# An antibody interface on a ketosteroid isomerase-related protein

A tryptophan on one of the target's helices, met by both antibody chains, marks the centre of this site. The target is a ketosteroid isomerase-related protein from Nitratireductor, and the binder is an antibody Fv. All structures here are generated by a model, and all binding effects are predicted from them rather than measured.

Target: MSQLETRSLVERFLTALNAADWDAATTLVAEDAAIDLPGEERVIGADKLHWYLGQTGRQYRFHVSDLEILVSESGVRAAAEFTLTRNYVDSSDLPEQIRGQSVALQGAIMFEVDDGKITRMTRYERPAE

Starting Fv: VH: EVQLVESGGGVVQPGGSLRLSCAASGFTFSDYFMSWIRQAPGKGLEWVSGIEDDGNFAYYRDSVKGRFTISRDNSRKTLYLQMNSLRAEDTAVYYCARLPDLKISDGNTAYWGQGTTVTVSS VL: DIVMTQTPLSLPVTPGEPASISCRSNQDLSRGRPYSSLEWYLQKPGQSPRLLIYKASDRASGVPDRFSGSGAGTDFTLRISRVEAEDVGVYYCMQQYFLPLTFGQGTKVDIK

Modelled complex:
């Protein structure tokens, strides 16, 4: 893939995440992609990512801003840096300390791509400041 | 009263097909993730497949992926499981289930049907 | 897959006495979420499973208060404070944290 194609793929993925469109986001991910999430062992599959996003969406809405995308010379790897804002739902099912709170943190995702699909993503985050 | 009623089980040869149905009533079916869970004779419970509330995304355990297709008709309040290329290890009672979902006001409970029996034998 | 390991697999009990069932996962079932995605079910002989506990510790509606769940992360316990004859059956833990959804092997509780 070219550098421009890779940038476009990453931008479309993050745009879909911002829209809470998990179907659109996971369409851009290879069926057997490697998924590394903070604090988790690696899992294989776009379906695993889809489930994870749906489950976390029950607790908070999130928004990615301040986006910077870096693409490798070969175009097969990329990184995105961003601010992640989480707006926790105001529900008695959540601990009082986070209920209805808004938390911002710094995040990054490392990508591998092949054949127009994300084949690996490794997500990092720095705790809220 | 919430009810889940499975049907469509039977005896079939290896390589055969069956379609299971689950009729739901007593709740807003279109709001809930739904699952098929099975239990082989004398064995424990095994989740098979699940489907999102709008029917647009489905999930499968690896051993049935490509052979089984879960679907739903929200207007008929019915969940389906199309089972193709059946194997002896698919022999089980199949339950339709609504599992807990903490984002829904009555999501702190679960409902299971009575089960329908699938037997795969030569 | 998240592997759920129950101990014991067979639990003979005396009515009126307490009982405990352990469930251990090979992965943390909360990991920064506000609760553990762990449930307990009872399957009485000849019946479909019934939810007892969700979120590791919350009792489902209509479940007697002699049932309690505890634990977080990877280690979970179901306790019955005073076993009754109607409590016989097979108890399962289940996780809804990651796909595939997985159950423990089951613990058969029976009267001595």
């Amino acid at each position: 893939m070219s550098q421009l194609e890779t940038r476009s793929l990453v931008e479309r993925f993050l745009t879909a995440l911002n829209a809470a469109d998990w179907d659109a986001a996971t369409t851009l991910v290879a069926e057997d992609a490697a998924i590394d999430l903070p604090g988790e062992e690696r899992v294989i599959g776009a379906d695993k990512l889809h489930w994870y996003l749906g489950q976390t969406g029950r607790q908070y809405r999130f928004h990615v801003s301040d986006l910077e995308i870096l693409v490798s010379e070969s175009g097969v790897r990329a990184a995105a840096e961003f601010t992640l804002t989480r707006n926790y739902v105001d529900s008695s099912d959540l601990p009082e300390q986070i209920r209805g709170q808004s938390v911002a943190l710094q995040g990054a995702i490392m990508f591998e791509v092949d054949d127009g699909k994300i084949t690996r993503m490794t997500r990092y985050e720095r705790p809220a400041e | 009263e919430v009810q889940l009623v499975e049907s469509g089980g039977g005896v079939v040869q290896p390589g055969g097909s069956l379609r299971l149905s689950c009729a739901a009533s007593g709740f807003t079916f279109s709001d809930y993730f739904m699952s098929w869970i099975r239990q082989a004779p004398g064995k424990g419970l095994e989740w098979v497949s699940g489907i999102e509330d709008d029917g647009n995304f489905a999930y499968y355990r690896d051993s049935v992926k490509g052979r089984f297709t879960i679907s739903r008709d929200n207007s008929r309040k019915t969940l389906y499981l199309q089972m193709n290329s059946l194997r002896a290890e698919d022999t089980a009672v199949y339950y339709c289930a609504r599992l807990p979902d903490l984002k829904i006001s009555d999501g702190n409970t679960a409902y299971w049907g009575q089960g329908t029996t699938v037997t795969v034998s030569s | 897959d998240i592997v759920m390991t129950q101990t014991p697999l067979s639990l003979p009990v005396t009515p009126g006495e307490p009982a405990s069932i352990s469930c251990r996962s090979n992965q943390d079932l909360s990991r920064g979420r506000p609760y553990s995605s762990l449930e307990w079910y009872l399957q009485k002989p000849g019946q479909s499973p019934r939810l007892l506990i969700y979120k590791a510790s919350d009792r489902a509606s209509g479940v007697p208060d002699r049932f309690s769940g505890s634990g977080a992360g990877t280690d979970f316990t179901l306790r019955i404070s005073r076993v009754e004859a109607e409590d016989v059956g097979v108890y399962y833990c289940m996780q809804q944290y990651f796909l595939p959804l997985t159950f423990g092997q089951g613990t058969k509780v029976d009267i001595k």

Binder residues are marked HC (heavy chain) or LC (light chain), and unmarked residues belong to the target. Numbering runs sequentially along each chain. The tryptophan is W51, flanked by D47, K48, H50 and Y52, with acidic loop residues E40 and D93 farther out. Each step is compared with the working design, the best so far.

## Along the W51 helix

Step 1 makes HC D101->W in CDR-H3, where the aspartate forms a salt bridge with R58. The resulting binder is predicted to be looser than the starting design, which we keep. The tryptophan only grazes R58, so it probably gives up a charge pair for almost no packing.

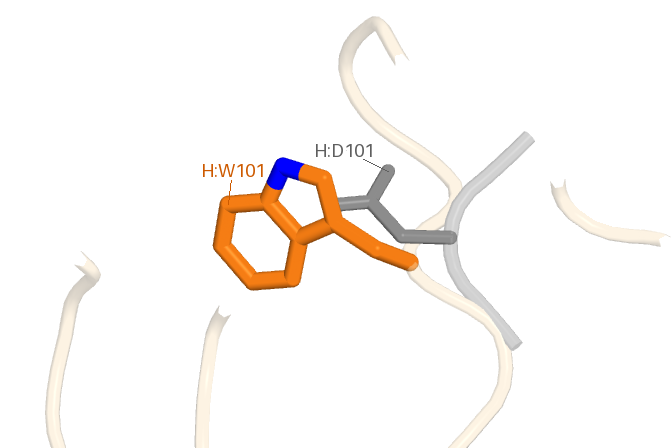
HC D101->W, with the old side chain gray, the new one orange, and no target residue (blue in close-ups) near enough to draw. Dashes in these pictures mark polar contacts in a single prediction; the discussion ignores those that don't recur across predictions.

Step 2 is LC L99->Y, replacing a CDR-L3 leucine that rests against K48 and W51. The change seems to hurt predicted binding badly and is dropped. No reliable pose emerges, so we can only suspect that a long, rigid ring fits poorly here.

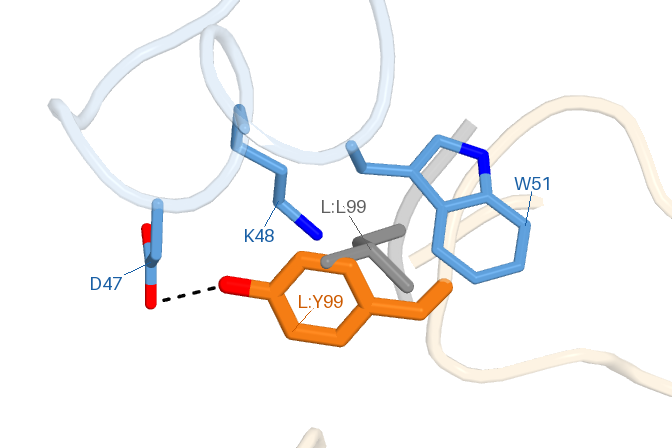
LC L99->Y with target D47, K48 and W51.

Step 3 pairs HC F57->W with LC R33->T. The CDR-H2 phenylalanine lies against D47 and H50, and the CDR-L1 arginine against Q59. Bottom line on the pair: predicted binding is about the same, and neither is kept. The tryptophan adds T26, the threonine still meets Q59, and LC Y35 gains a hydrogen bond to Q59. Extra contacts need not bring an advantage.

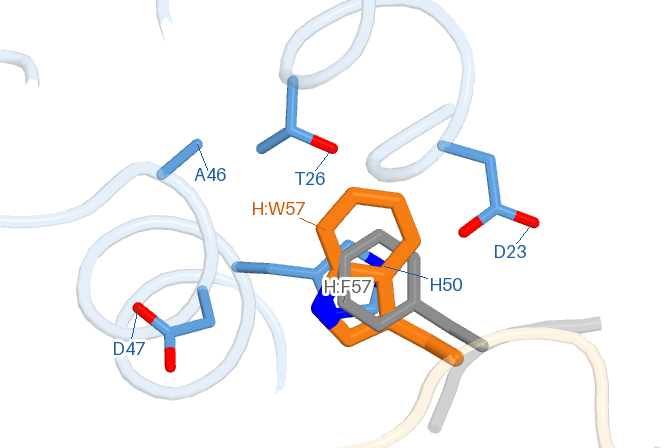
HC F57->W with target T26, D47 and H50.

Step 4 evaluates HC Y59->I, at a CDR-H2 tyrosine that hydrogen-bonds to H50 and leans on W51. The model makes this a far looser binder, and we discard it. There is no dependable pose to inspect, but isoleucine lacks both the hydroxyl and the flat ring that presumably support those contacts.

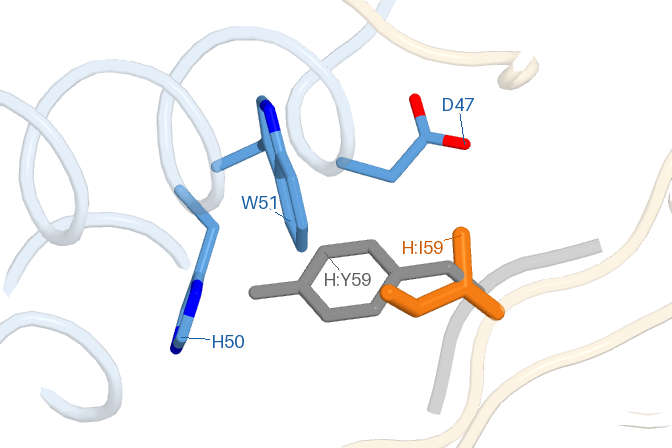
HC Y59->I with target D47, H50 and W51.

## D93 and the CDR-L1 loop

Step 5 combines HC N108->K, at a CDR-H3 position with no steady contact, and LC R33->I, beside Q59. The changes seem to help predicted binding, and both enter the working design. The lysine forms a salt bridge with D93, the isoleucine touches T56 and Q59, and LC Y35 again bonds to Q59. Charge pairing and nonpolar packing are both plausible causes, and this step cannot separate them.

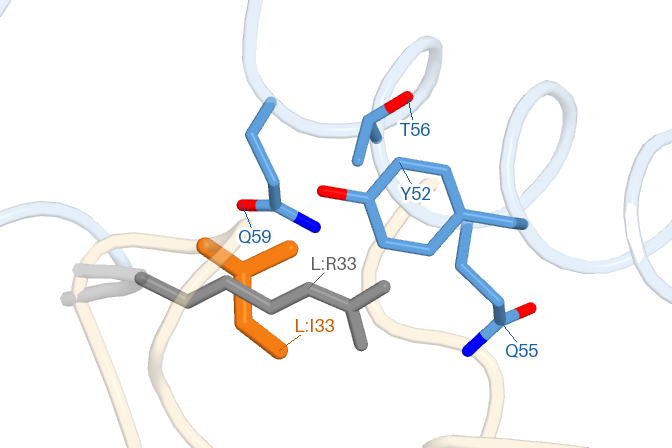
LC R33->I with target Y52, Q55, T56 and Q59.

Step 6 makes LC G32->Y and LC K55->N. The glycine only brushes E40, Y52, T56 and Y60, while the CDR-L2 lysine hydrogen-bonds to the D93 backbone. Bottom line: poorer predicted binding, so both are dropped. The tyrosine contacts L37, P38, E40 and Y52 and bonds to the P38 backbone, and the asparagine keeps the D93 bond. Losing a positive charge near D93, or accommodating the new hydroxyl, might be the cost.

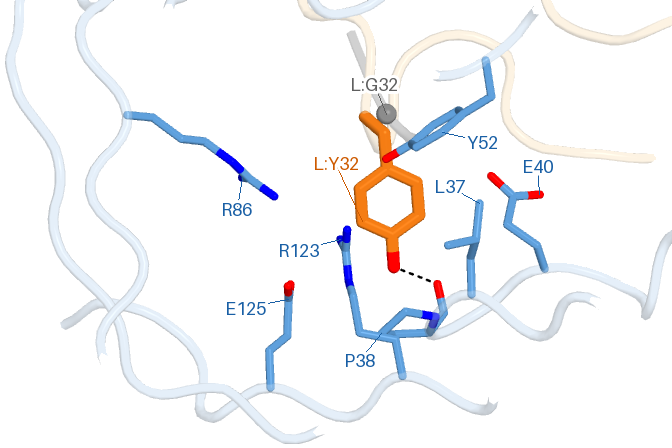
LC G32->Y with target L37, P38, E40 and Y52.

## Around W51 and Y52

Step 7 evaluates HC F33->P, removing a CDR-H1 ring from against W51. The result is predicted to bind about as tightly, and the working design stands. Proline merely skims R58, which suggests that this particular contact with W51 is dispensable.

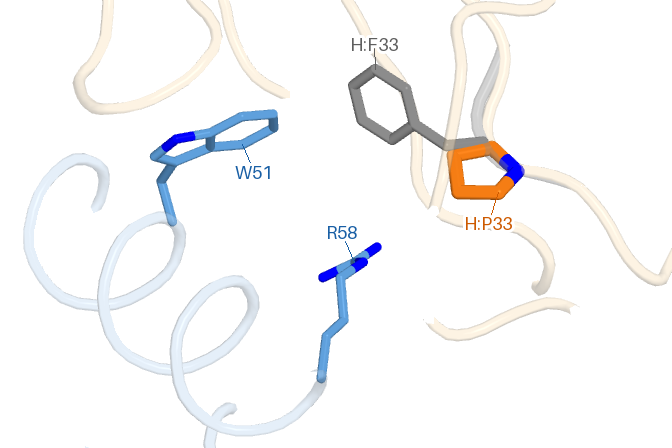
HC F33->P with target W51 and R58.

Step 8 joins HC F57->L, beside D47 and H50, with LC Y97->F. The tyrosine lies against E40 and hydrogen-bonds to it, and also makes a backbone hydrogen bond with W51. The changes seem to hurt greatly in the model, and neither stays. Leucine reaches only H50. Phenylalanine keeps the W51 bond but leaves E40 for Y52 and Q55. Either loss could be responsible.

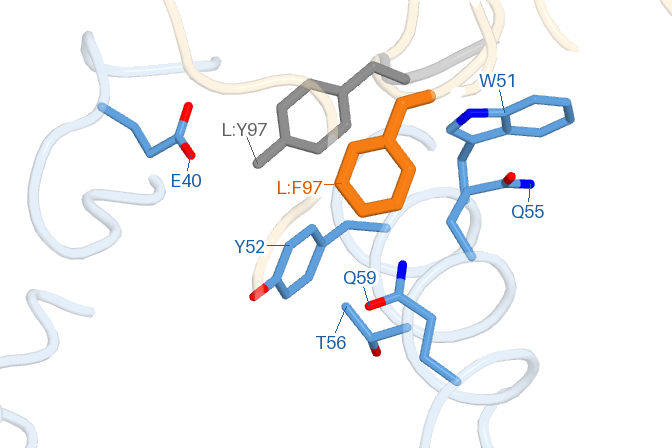
LC Y97->F with target E40, W51, Y52 and Q55.

Step 9 is LC F98->I, at a CDR-L3 ring nestled among L37, E40, V43 and Y52. Bottom line: weaker predicted binding, and the phenylalanine remains. Isoleucine makes only glancing contact with E40, V43 and W51, and is probably too short to fill this largely nonpolar patch.

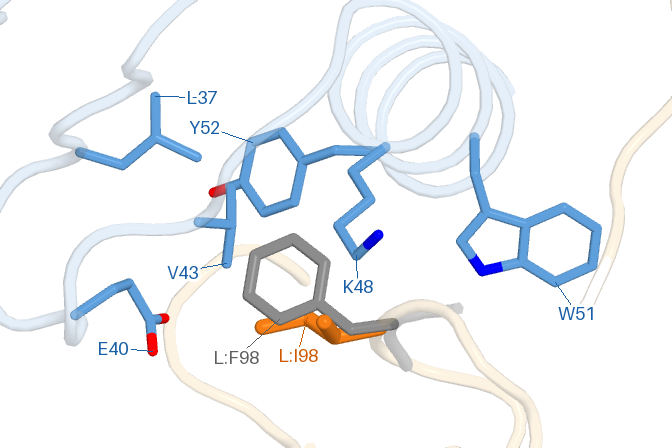
LC F98->I with target L37, E40, V43 and Y52.

Step 10 evaluates HC N56->R with LC Q96->V. The asparagine hardly reaches D23, while the glutamine makes backbone hydrogen bonds with W51 and Q55. The resulting binder is expected to be looser and is set aside. Arginine finds no salt bridge with D23, and valine loses both bonds. That loss may explain the result, though neither mutation is tested alone.

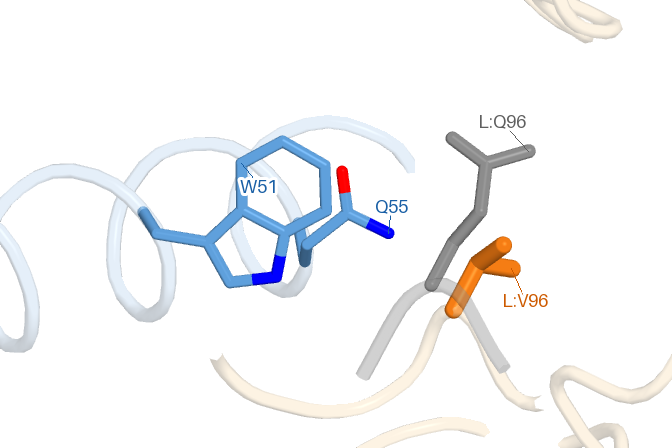
LC Q96->V with target W51 and Q55.

Step 11 makes LC L99->F, where the leucine now touches only W51. The change seems to hurt predicted binding and is rejected. The ring reaches D47, K48 and W51, but LC I33 loses T56, LC Q96 its W51 bond, and LC F98 its contact with L37. Recalling the tyrosine, we can infer that an aromatic ring here displaces its neighbours.

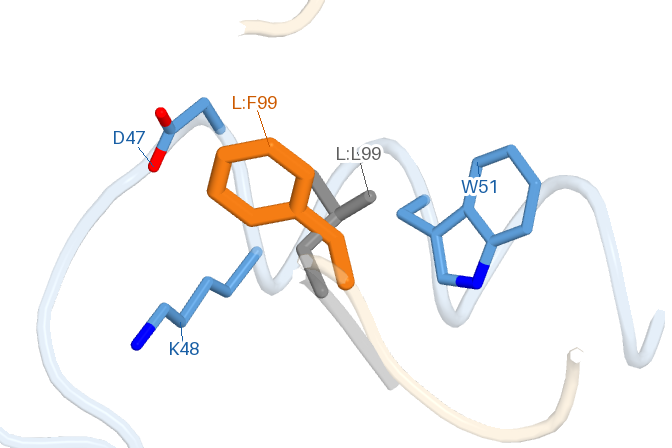
LC L99->F with target D47, K48 and W51.

## Near the acidic E40 and D23

Step 12 is LC Q27->E, at a CDR-L1 glutamine on the fringe of E40 and E41. Bottom line: much poorer predicted binding, so the glutamine stays. The new carboxylate sits close to E40, and repulsion is the likely cause, even though LC R31 gains a salt bridge there.

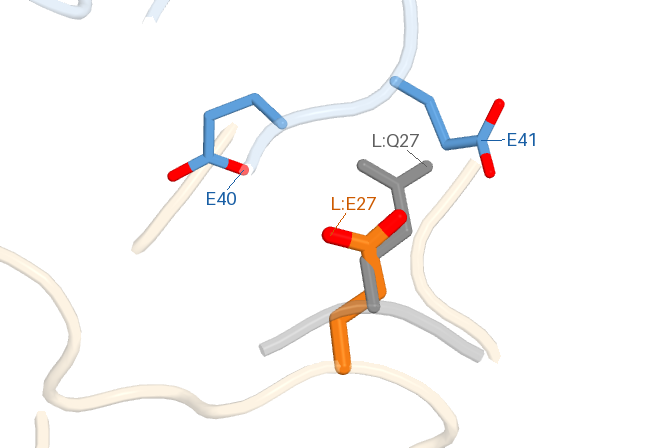
LC Q27->E with target E40 and E41.

Step 13 evaluates LC G32->F alone, at the glycine lightly touching E40, Y52, T56 and Y60. This binder is predicted to be tighter and becomes the working design. The ring settles against E40, Y52 and T56, apparently filling vacant space, although LC Q96 loses its hydrogen bonds. Ring bulk alone is therefore unlikely to explain step 6.

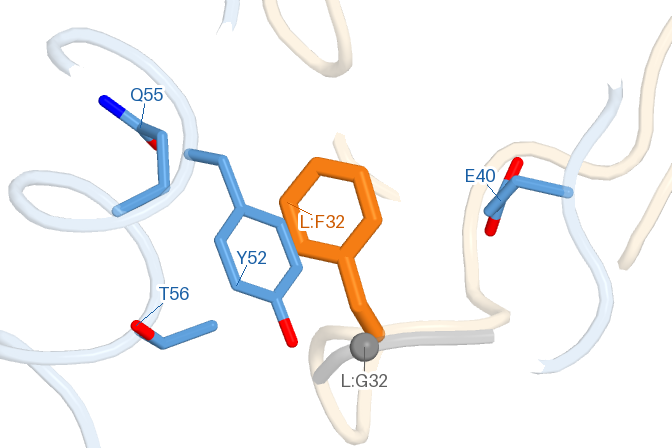
LC G32->F with target E40, Y52, Q55 and T56.

Step 14 makes HC D54->N in CDR-H2, where the aspartate sits near the like charge of D23. The change seems to do little to predicted binding and is not kept. Asparagine replaces the repulsion with a hydrogen bond to D23, and the contacts do not explain why that brings no gain.

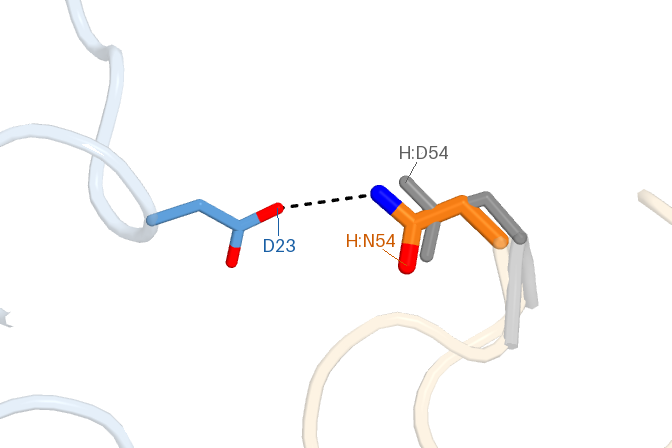
HC D54->N with target D23.

## Beside D47

Step 15 makes HC F57->L on its own, replacing the ring against D47 and H50. Bottom line: far weaker predicted binding, and we retain phenylalanine. Leucine holds only H50, and distant contacts with D93 and L94 are lost too. Since tryptophan appears tolerated, a broad aromatic face probably matters. This mutation could account for step 8, leaving LC Y97->F unresolved.

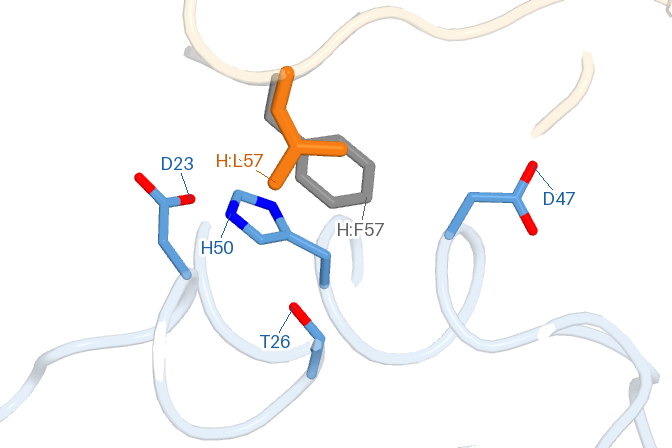
HC F57->L with target D47 and H50.

Step 16 evaluates LC L99->I, with the leucine again against K48 and W51. The resulting binder is predicted to be tighter, and we adopt it. Isoleucine holds both contacts and adds D47. Phenylalanine reaches the same three residues, so the advantage probably lies in a compact, branched shape.

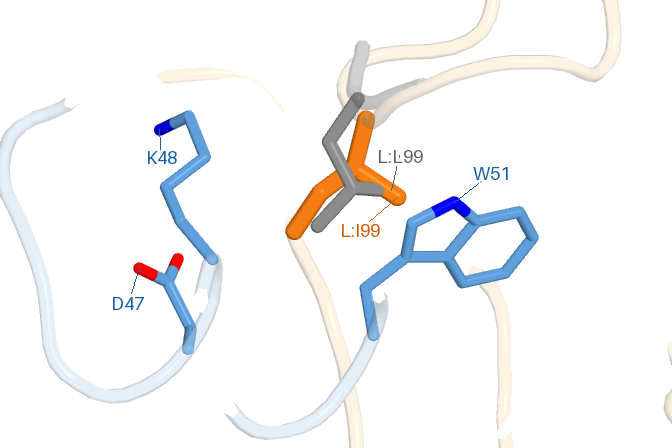
LC L99->I with target D47, K48 and W51.

## What the target wants

The best design overall carries HC N108->K, LC G32->F, LC R33->I and LC L99->I. It is predicted to bind far better than the starting Fv, with a confidently modelled interface.

Final Fv: VH: EVQLVESGGGVVQPGGSLRLSCAASGFTFSDYFMSWIRQAPGKGLEWVSGIEDDGNFAYYRDSVKGRFTISRDNSRKTLYLQMNSLRAEDTAVYYCARLPDLKISDGKTAYWGQGTTVTVSS VL: DIVMTQTPLSLPVTPGEPASISCRSNQDLSRFIPYSSLEWYLQKPGQSPRLLIYKASDRASGVPDRFSGSGAGTDFTLRISRVEAEDVGVYYCMQQYFIPLTFGQGTKVDIK

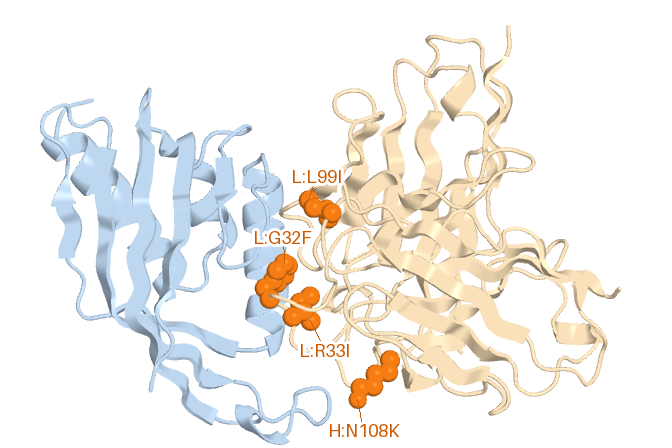
The final complex, with the target pale blue, the binder pale orange, and side chains that differ from the start as orange spheres.

The predictions favor a core of shape-matched side chains around the W51 helix: an aromatic ring at HC 57 over D47 and H50, tyrosine at HC 59 between H50 and W51, phenylalanines at LC 32 and LC 98, and compact isoleucine at LC 99. The ring at HC 33 appears optional.

At the rim, they favor complementary charge, with aspartate at HC 101 facing R58. Lysine at HC 108, facing D93, and isoleucine at LC 33 are supported only as a pair. Keeping LC K55, LC Q96 and LC Y97 is prudent, though none is tested alone.

They argue against a negative charge at LC 27, aromatic rings at LC 99, and trading the rings at HC 57, HC 59 or LC 98 for smaller aliphatic side chains.